The starting design was a nanobody directed at a bacterial protein containing a PadR-type transcription regulator domain.

Target sequence: MKSITRQEEQILLAIHNLGDEAYLITVREKIKDFTGKYFSVGTIYAPLNRLDKLGYLETYYGDANAIRGGKAKKFYRITKQGYDALAEIKEQHDMMWQGLAIPKI

Starting nanobody: QVQLQESGGGLVQAGGSLRLSCATSTHLFDLMVHAWFRQAPGKEREFVAVLGSGTDKADYANSVKNRFTISRDNAKNTVYLQMNSLKPEDTAVYYCAARYGNYLRYDEEYYDNWGQGTQVTVSS

In silico complex, binder last:
């Protein structure tokens, strides 16, 4: 299982939360909702392409009739391998935080 | 590797109630869709109920609507099936099934994680 970056984790979680509505624009908006920061077009394609190449995403095209006057959109769905990668990250995160006491302020 | 363990089955008289539990081992419980299926002797396995990931959205087979309720306890990583007003035709082995995703799915082929099943017997 190849390690993924924090940006790639954010992309996967955004795609999960979007369900069948995950395409470039909605993924960027969802990440902004999560983090307060916006991926530019020039910065999102590399992590998306790497996730796809690793087999953590699959792509499909929407029905053109669902998008009036527009081209069919490229949609994303997380694969089983993508969820396995997320689970590994969550496990590692939980281990790193295990037993930490958060001081009162 | 996700593991599912059902419990709570048993013998009950018609009109009675049982609650089934499905303990789920995963670090991503909130990202799983869970469903219950059942198989009566000599019959094909059939859909009973489904619960969406991270939501309270649920749906049911027509034969169990208003009698069965699917729910979750995120603190215990456990999904429940509350079965009320039980009938002899509810007698079956009940299976918990799960997969990472966020859609309600009714087809058993969607699910790639299954428990071993728990027997429910409703006497007349």
């Amino acid at each position: 299982m190849k390690s993924i970056t924090r940006q790639e984790e954010q992309i996967l979680l955004a795609i999960h939360n979007l369900g069948d509505e995950a395409y470039l624009i909605t993924v960027r908006e969802k990440i902004k909702d999560f983090t307060g920061k916006y991926f530019s077009v020039g910065t999102i394609y590399a992590p998306l392409n790497r996730l796809d190449k690793l087999g953590y995403l699959e792509t499909y095209y929407g029905d053109a009739n669902a998008i009036r006057g527009g081209k069919a959109k490229k949609f994303y769905r997380i694969t089983k391998q993508g969820y396995d990668a997320l689970a590994e990250i969550k496990e590692q995160h939980d281990m790193m935080w295990q037993g930490l006491a958060i001081p009162k302020i | 590797q996700v593991q599912l363990q059902e419990s709570g089955g048993g013998l009950v008289q018609a009109g009675g109630s049982l609650r089934l539990s499905c303990a789920t081992s995963t670090h991503l419980f909130d990202l799983m869709v869970h469903a219950w299926f059942r198989q009566a002797p000599g019959k094909e396995r059939e859909f009973v109920a489904v619960l969406g990931s991270g939501t309270d959205k649920a749906d049911y087979a027509n034969s169990v609507k208003n009698r069965f309720t699917i729910s979750r306890d995120n603190a215990k990583n456990t999904v429940y099936l509350q079965m009320n007003s039980l009938k002899p035709e509810d007698t079956a082995v009940y299976y918990c099934a799960a997969r990472y995703g966020n859609y309600l799915r009714y087809d058993e082929e969607y699910y790639d994680n299954w428990g071993q099943g728990t027997q429910v017997t409703v006497s007349s």

Nothing was tested at the bench, so all structures and binding outcomes here are computational predictions. Residues are numbered sequentially along each chain, not by an antibody scheme.

The nanobody sat against a largely helical surface. In CDR1, H27 lay against the target's K90 and E91, L28 against L86, A87 and K90, and L31 against H16 and Y83. In CDR3, Y100 rested on the target's Y83, N102 hydrogen-bonded to the backbone of H16, and Y103 reached the G19–D20 loop. This design served as the first lead.

## Variant 1: H27->W

The binder's H27 touched the target's K90 and E91. Put simply, H27->W was predicted to make the nanobody stick much less tightly. No reliable pose emerged; the larger indole may not have fitted against this helix.

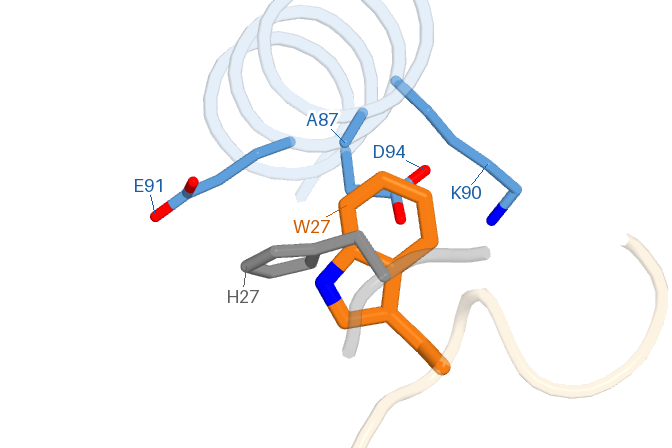
H27->W near K90 and E91, with the old side chain gray, the new one orange and target residues blue. Dashes in these pictures mark polar contacts in a single prediction; only those that persist from model to model count as bonds in the text.

## Variant 2: Y100->F/Y103->W

Y100 contacted the target's Y83, while Y103 covered G19 and D20 and hydrogen-bonded to the D20 backbone. The variant was expected to bind more weakly than the current lead. Its placement was uncertain, and the loss of two hydroxyls could not be separated from the added bulk.

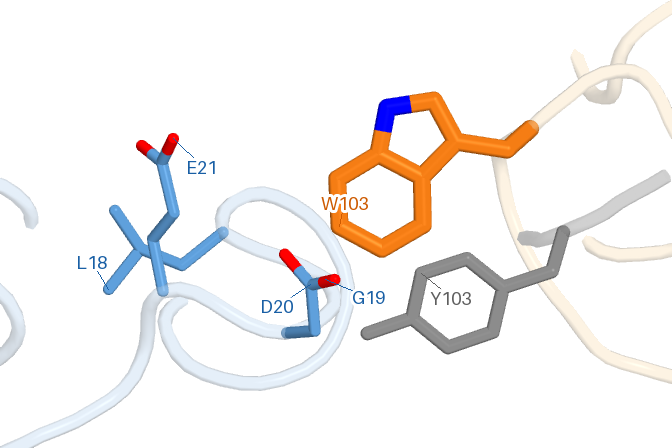
Y103->W beside the target's G19 and D20.

## Variant 3: D112->N

D112, in CDR3, only grazed the target's K80. The computed affinity after D112->N trailed far behind the current lead's. No dependable pose was found. So faint a contact hardly explained this, although the charge may have attracted K80 or supported the loop.

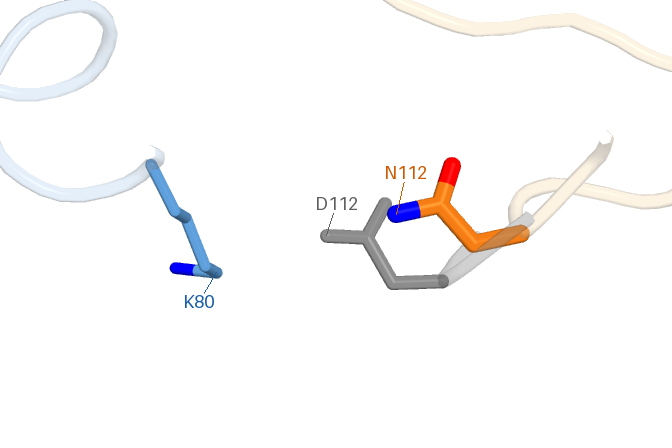
D112->N near the target's K80.

## Variant 4: H27->D

This mutation put a small acid in place of the histidine touching the target's K90 and E91. The resulting binder was modelled to engage far less tightly than the current lead, with no settled pose. Repulsion from E91 was possible, but since tryptophan also fared badly, histidine's particular size and polarity may have mattered.

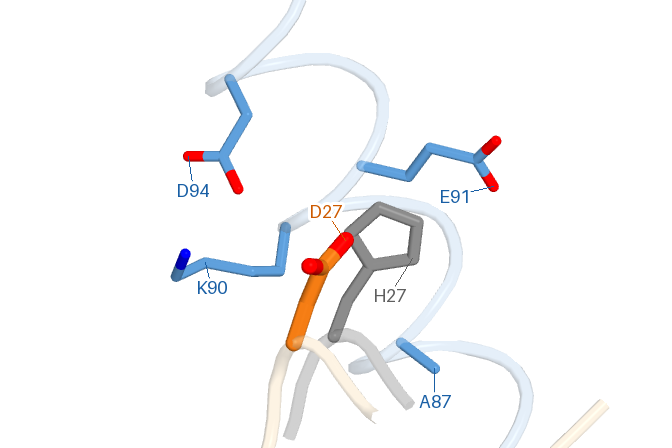
H27->D near the target's K90 and E91.

## Variant 5: L31->F/Y100->L

L31 touched the target's H16 and Y83, and Y100 shared Y83. Together the mutations gave a better predicted binder, which became the current lead.

F31 kept both partners and added the target's L86 and A87, while L100 met K80 and Y83. The binder's H27 left K90 and E91 to hydrogen-bond with D84, L28 lost L86, and Y103 gained a hydrogen bond to Y60. The pair probably covered the nonpolar patch around Y83 better, though neither mutation was tested alone.

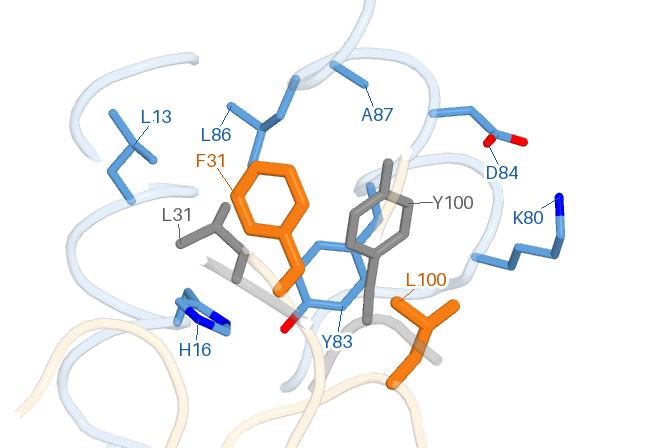
L31->F/Y100->L among the target's H16, K80, Y83, L86 and A87.

## Variant 6: D30->S/F31->D/S53->K/Y103->E

D30 brushed the target's H16 and K90, F31 covered the Y83 patch, S53 in CDR2 hydrogen-bonded to H16, and Y103 contacted G19, D20 and Y60. These mutations yielded a far looser predicted binder that could not be placed reliably. Burying an acid at 31 or setting one beside the target's D20 could each have been costly.

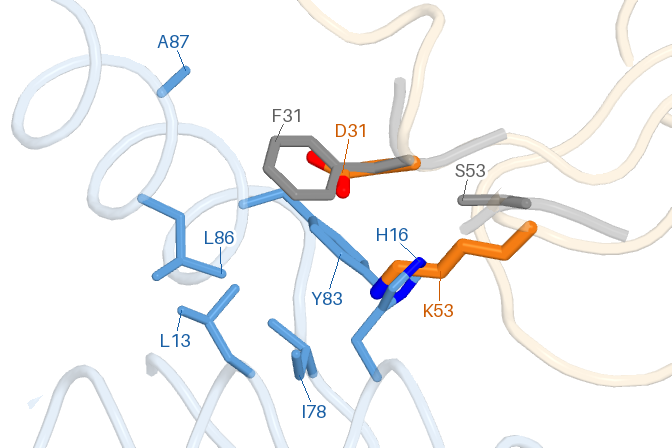
F31->D and S53->K near the target's H16, Y83 and L86, laid onto the earlier design's pose.

## Variant 7: Y103->R

Y103 lay along the target's G19, D20 and Y60, hydrogen-bonding to the last. Put simply, Y103->R was predicted to leave binding about as before, and the lead stood. R103 touched only D20 and approached the target's R77, so attraction to the acid may have offset repulsion and lost packing.

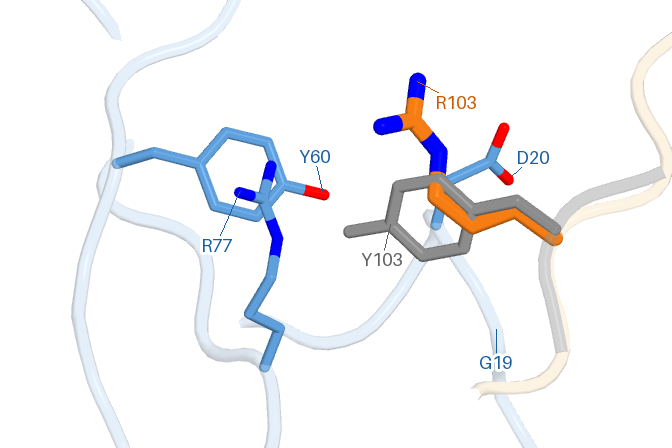
Y103->R among the target's G19, D20, Y60 and R77.

## Variant 8: Y103->F

This mutation removed the hydroxyl from Y103, which hydrogen-bonded to the target's Y60. The variant was expected to bind more strongly than the current lead, and replaced it. F103 retained G19, D20 and Y60 and also packed against R77. Apparently the hydrogen bond was dispensable, and the plain ring settled better.

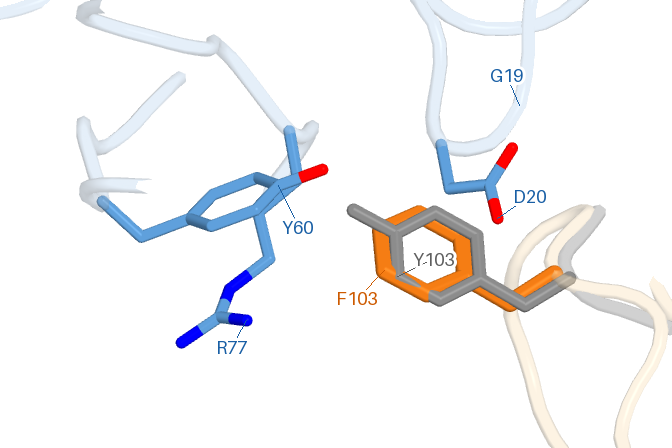
Y103->F among the target's G19, D20, Y60 and R77.

## Variant 9: S53->A/T55->G/K57->R/F103->R

S53 hydrogen-bonded to the target's H16, T55 and K57 had no steady partners, and F103 touched G19, D20, Y60 and R77. The predicted affinity fell far below the current lead's. R103 formed a salt bridge with D20 but lost the ring's other contacts, and A53 scarcely reached H16. Since arginine had earlier matched tyrosine, the CDR2 mutations probably shared the blame.

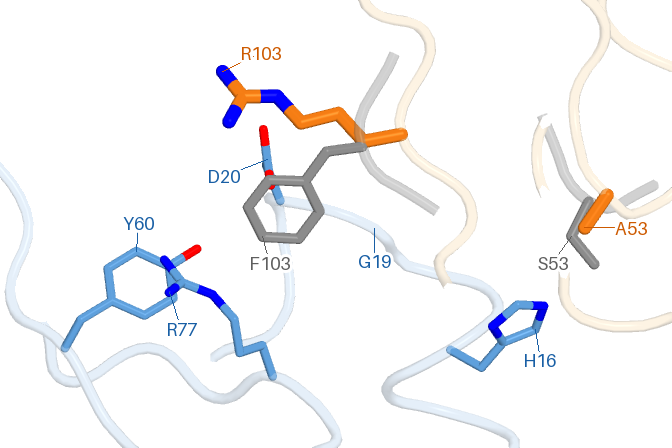
F103->R and S53->A near the target's H16, D20, Y60 and R77.

## Variant 10: F31->A/S53->A/L100->I/F103->Y

F31 and L100 flanked the target's Y83, S53 bonded to H16, and F103 lay along the G19–D20 loop. The mutated binder was computed to engage much less tightly than the current lead, and its pose was unresolved. Losing the ring at 31 and the hydroxyl at 53 plausibly added to the known cost of tyrosine at 103.

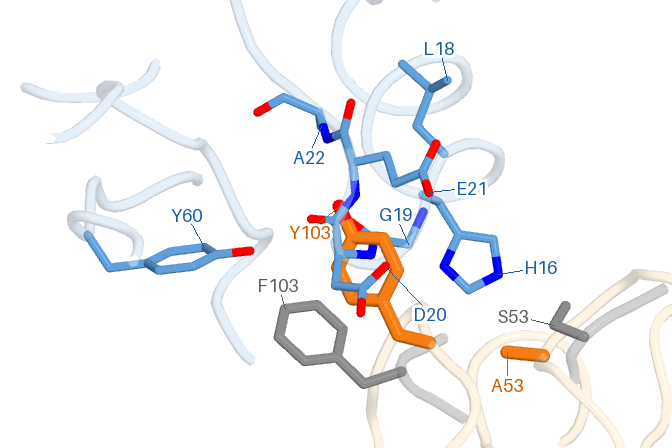
F103->Y and S53->A near the target's H16, G19, D20 and Y60, laid onto the earlier design's pose.

## Variant 11: N102->W

N102 rested on the target's H16 and hydrogen-bonded to its backbone. Relative to the current lead, N102->W made a much poorer predicted binder, without a trustworthy pose. Tryptophan was probably too large for so close an approach to the main chain.

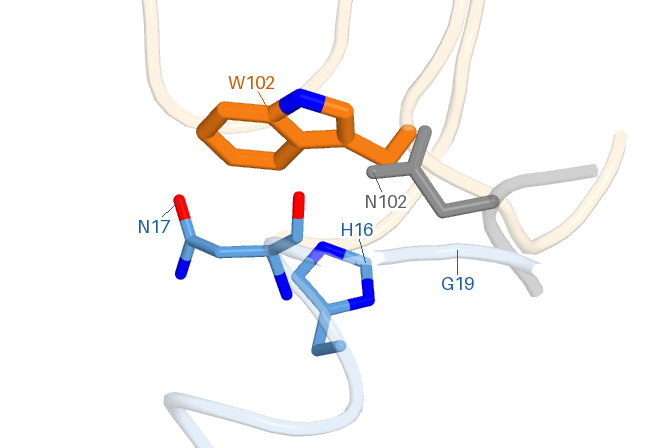
N102->W near the target's H16, N17 and G19.

## Variant 12: D30->I/H34->F/R99->I/F103->Q

D30 skimmed the target's H16, H34 and R99 made no steady contact, and F103 touched G19, D20, Y60 and R77. The combination yielded a tighter predicted binder and became the current lead.

I30 packed on the target's K90, and Q103 touched D20 and hydrogen-bonded to its backbone. The binder's L28 gained K80, and its R105 formed a salt bridge with D20. F34 and I99 still lacked steady target contacts, but may have reshaped the loops. No single mutation could be credited.

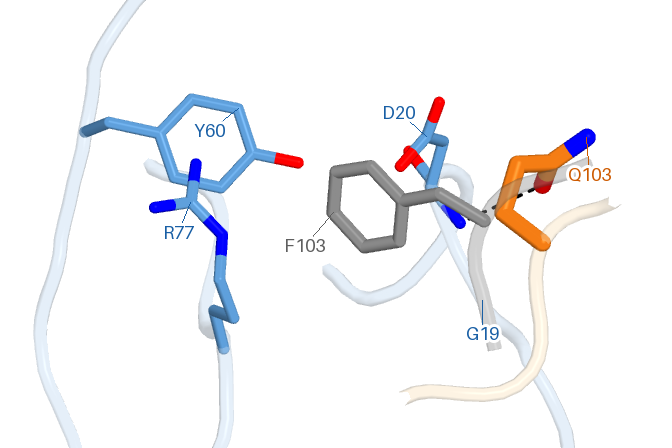
F103->Q among the target's G19, D20, Y60 and R77.

## Variant 13: I30->V/S53->M/G101->K/N102->S

I30 touched the target's K90, S53 and N102 met H16, and G101 grazed H16 and Y83. Put simply, the set was predicted to weaken binding greatly. S102 bonded to the H16 backbone and also touched N17, but V30 and M53 lost their partners, and Q103 stopped packing on D20. K101 approached the target's R77, probably adding repulsion to these losses.

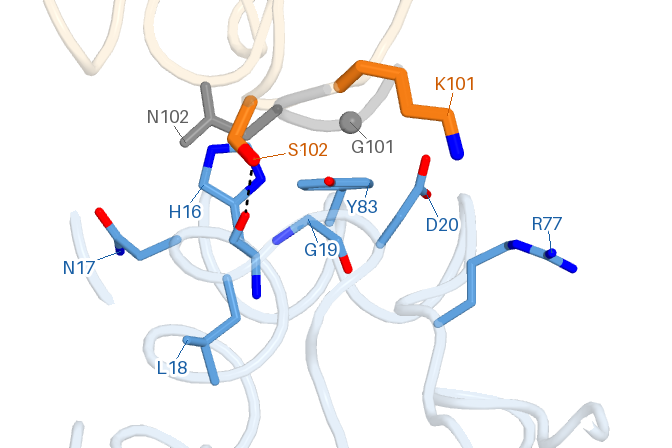
N102->S and G101->K near the target's H16, N17, R77 and Y83.

## Variant 14: L28->Y/F31->D

L28 contacted the target's K80 and Y83, and F31 spanned H16, Y83, L86 and A87. The variant was expected to bind far more weakly than the current lead. No convincing pose appeared. As in variant 6, aspartate likely suited the nonpolar patch poorly, though Y28 may also have crowded it.

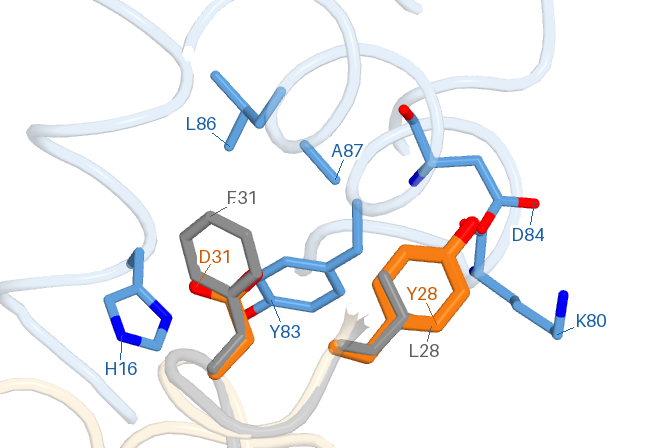
L28->Y/F31->D around the target's K80, Y83, L86 and A87, laid onto the earlier design's pose.

## Variant 15: G54->V

G54, in CDR2, had no steady target partner. The modelled affinity with G54->V roughly equalled that of the current lead, which was retained. V54 reached the target's N17, but this peripheral contact apparently added little.

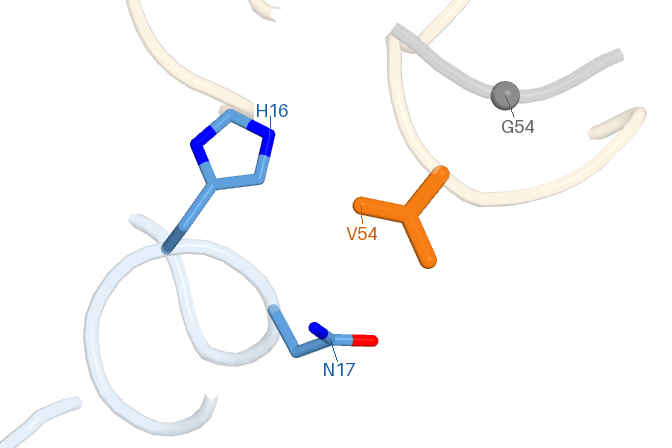
G54->V near the target's H16 and N17.

## Variant 16: G54->V/A58->T

Neither G54 nor A58 steadily touched the target. The binder bearing both mutations was predicted to engage about as tightly as the current lead, and neither was kept. V54 again met the target's N17, while T58 found no partner, suggesting a tolerant edge of the interface.

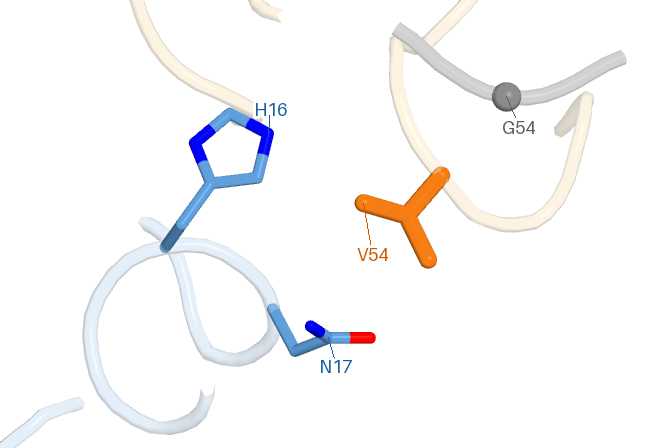
G54->V beside the target's H16 and N17.

## What the target wants

Variant 12 was the best design, carrying D30->I/L31->F/H34->F/R99->I/Y100->L/Y103->Q relative to the start. Its interface was modelled with confidence, and its predicted binding far exceeded the starting design's.

Final sequence: QVQLQESGGGLVQAGGSLRLSCATSTHLFIFMVFAWFRQAPGKEREFVAVLGSGTDKADYANSVKNRFTISRDNAKNTVYLQMNSLKPEDTAVYYCAAILGNQLRYDEEYYDNWGQGTQVTVSS

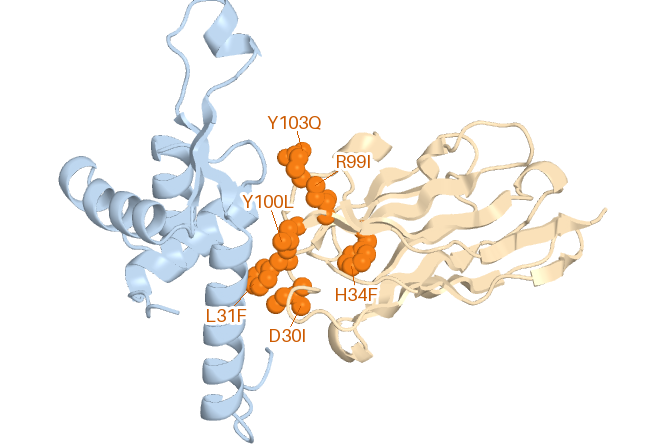
The final complex, with the target pale blue, the binder pale orange and side chains differing from the start as orange spheres.

The predictions favored nonpolar side chains around the target's Y83: phenylalanine at binder position 31 and leucines at 28 and 100, with isoleucine at 30 against K90. Around these they favored modest polar groups, with H27 bonding to the target's D84, and S53 and N102 meeting H16. Position 103 was more permissive: phenylalanine improved on tyrosine, and the best design paired glutamine with R105 to engage the target's D20.

The predictions argued against tryptophan or aspartate at 27, tryptophan at 102 and asparagine at 112. Less certainly, because other mutations accompanied them, they disfavored shrinking or charging 31, replacing S53, and placing lysine at 101 near the target's R77.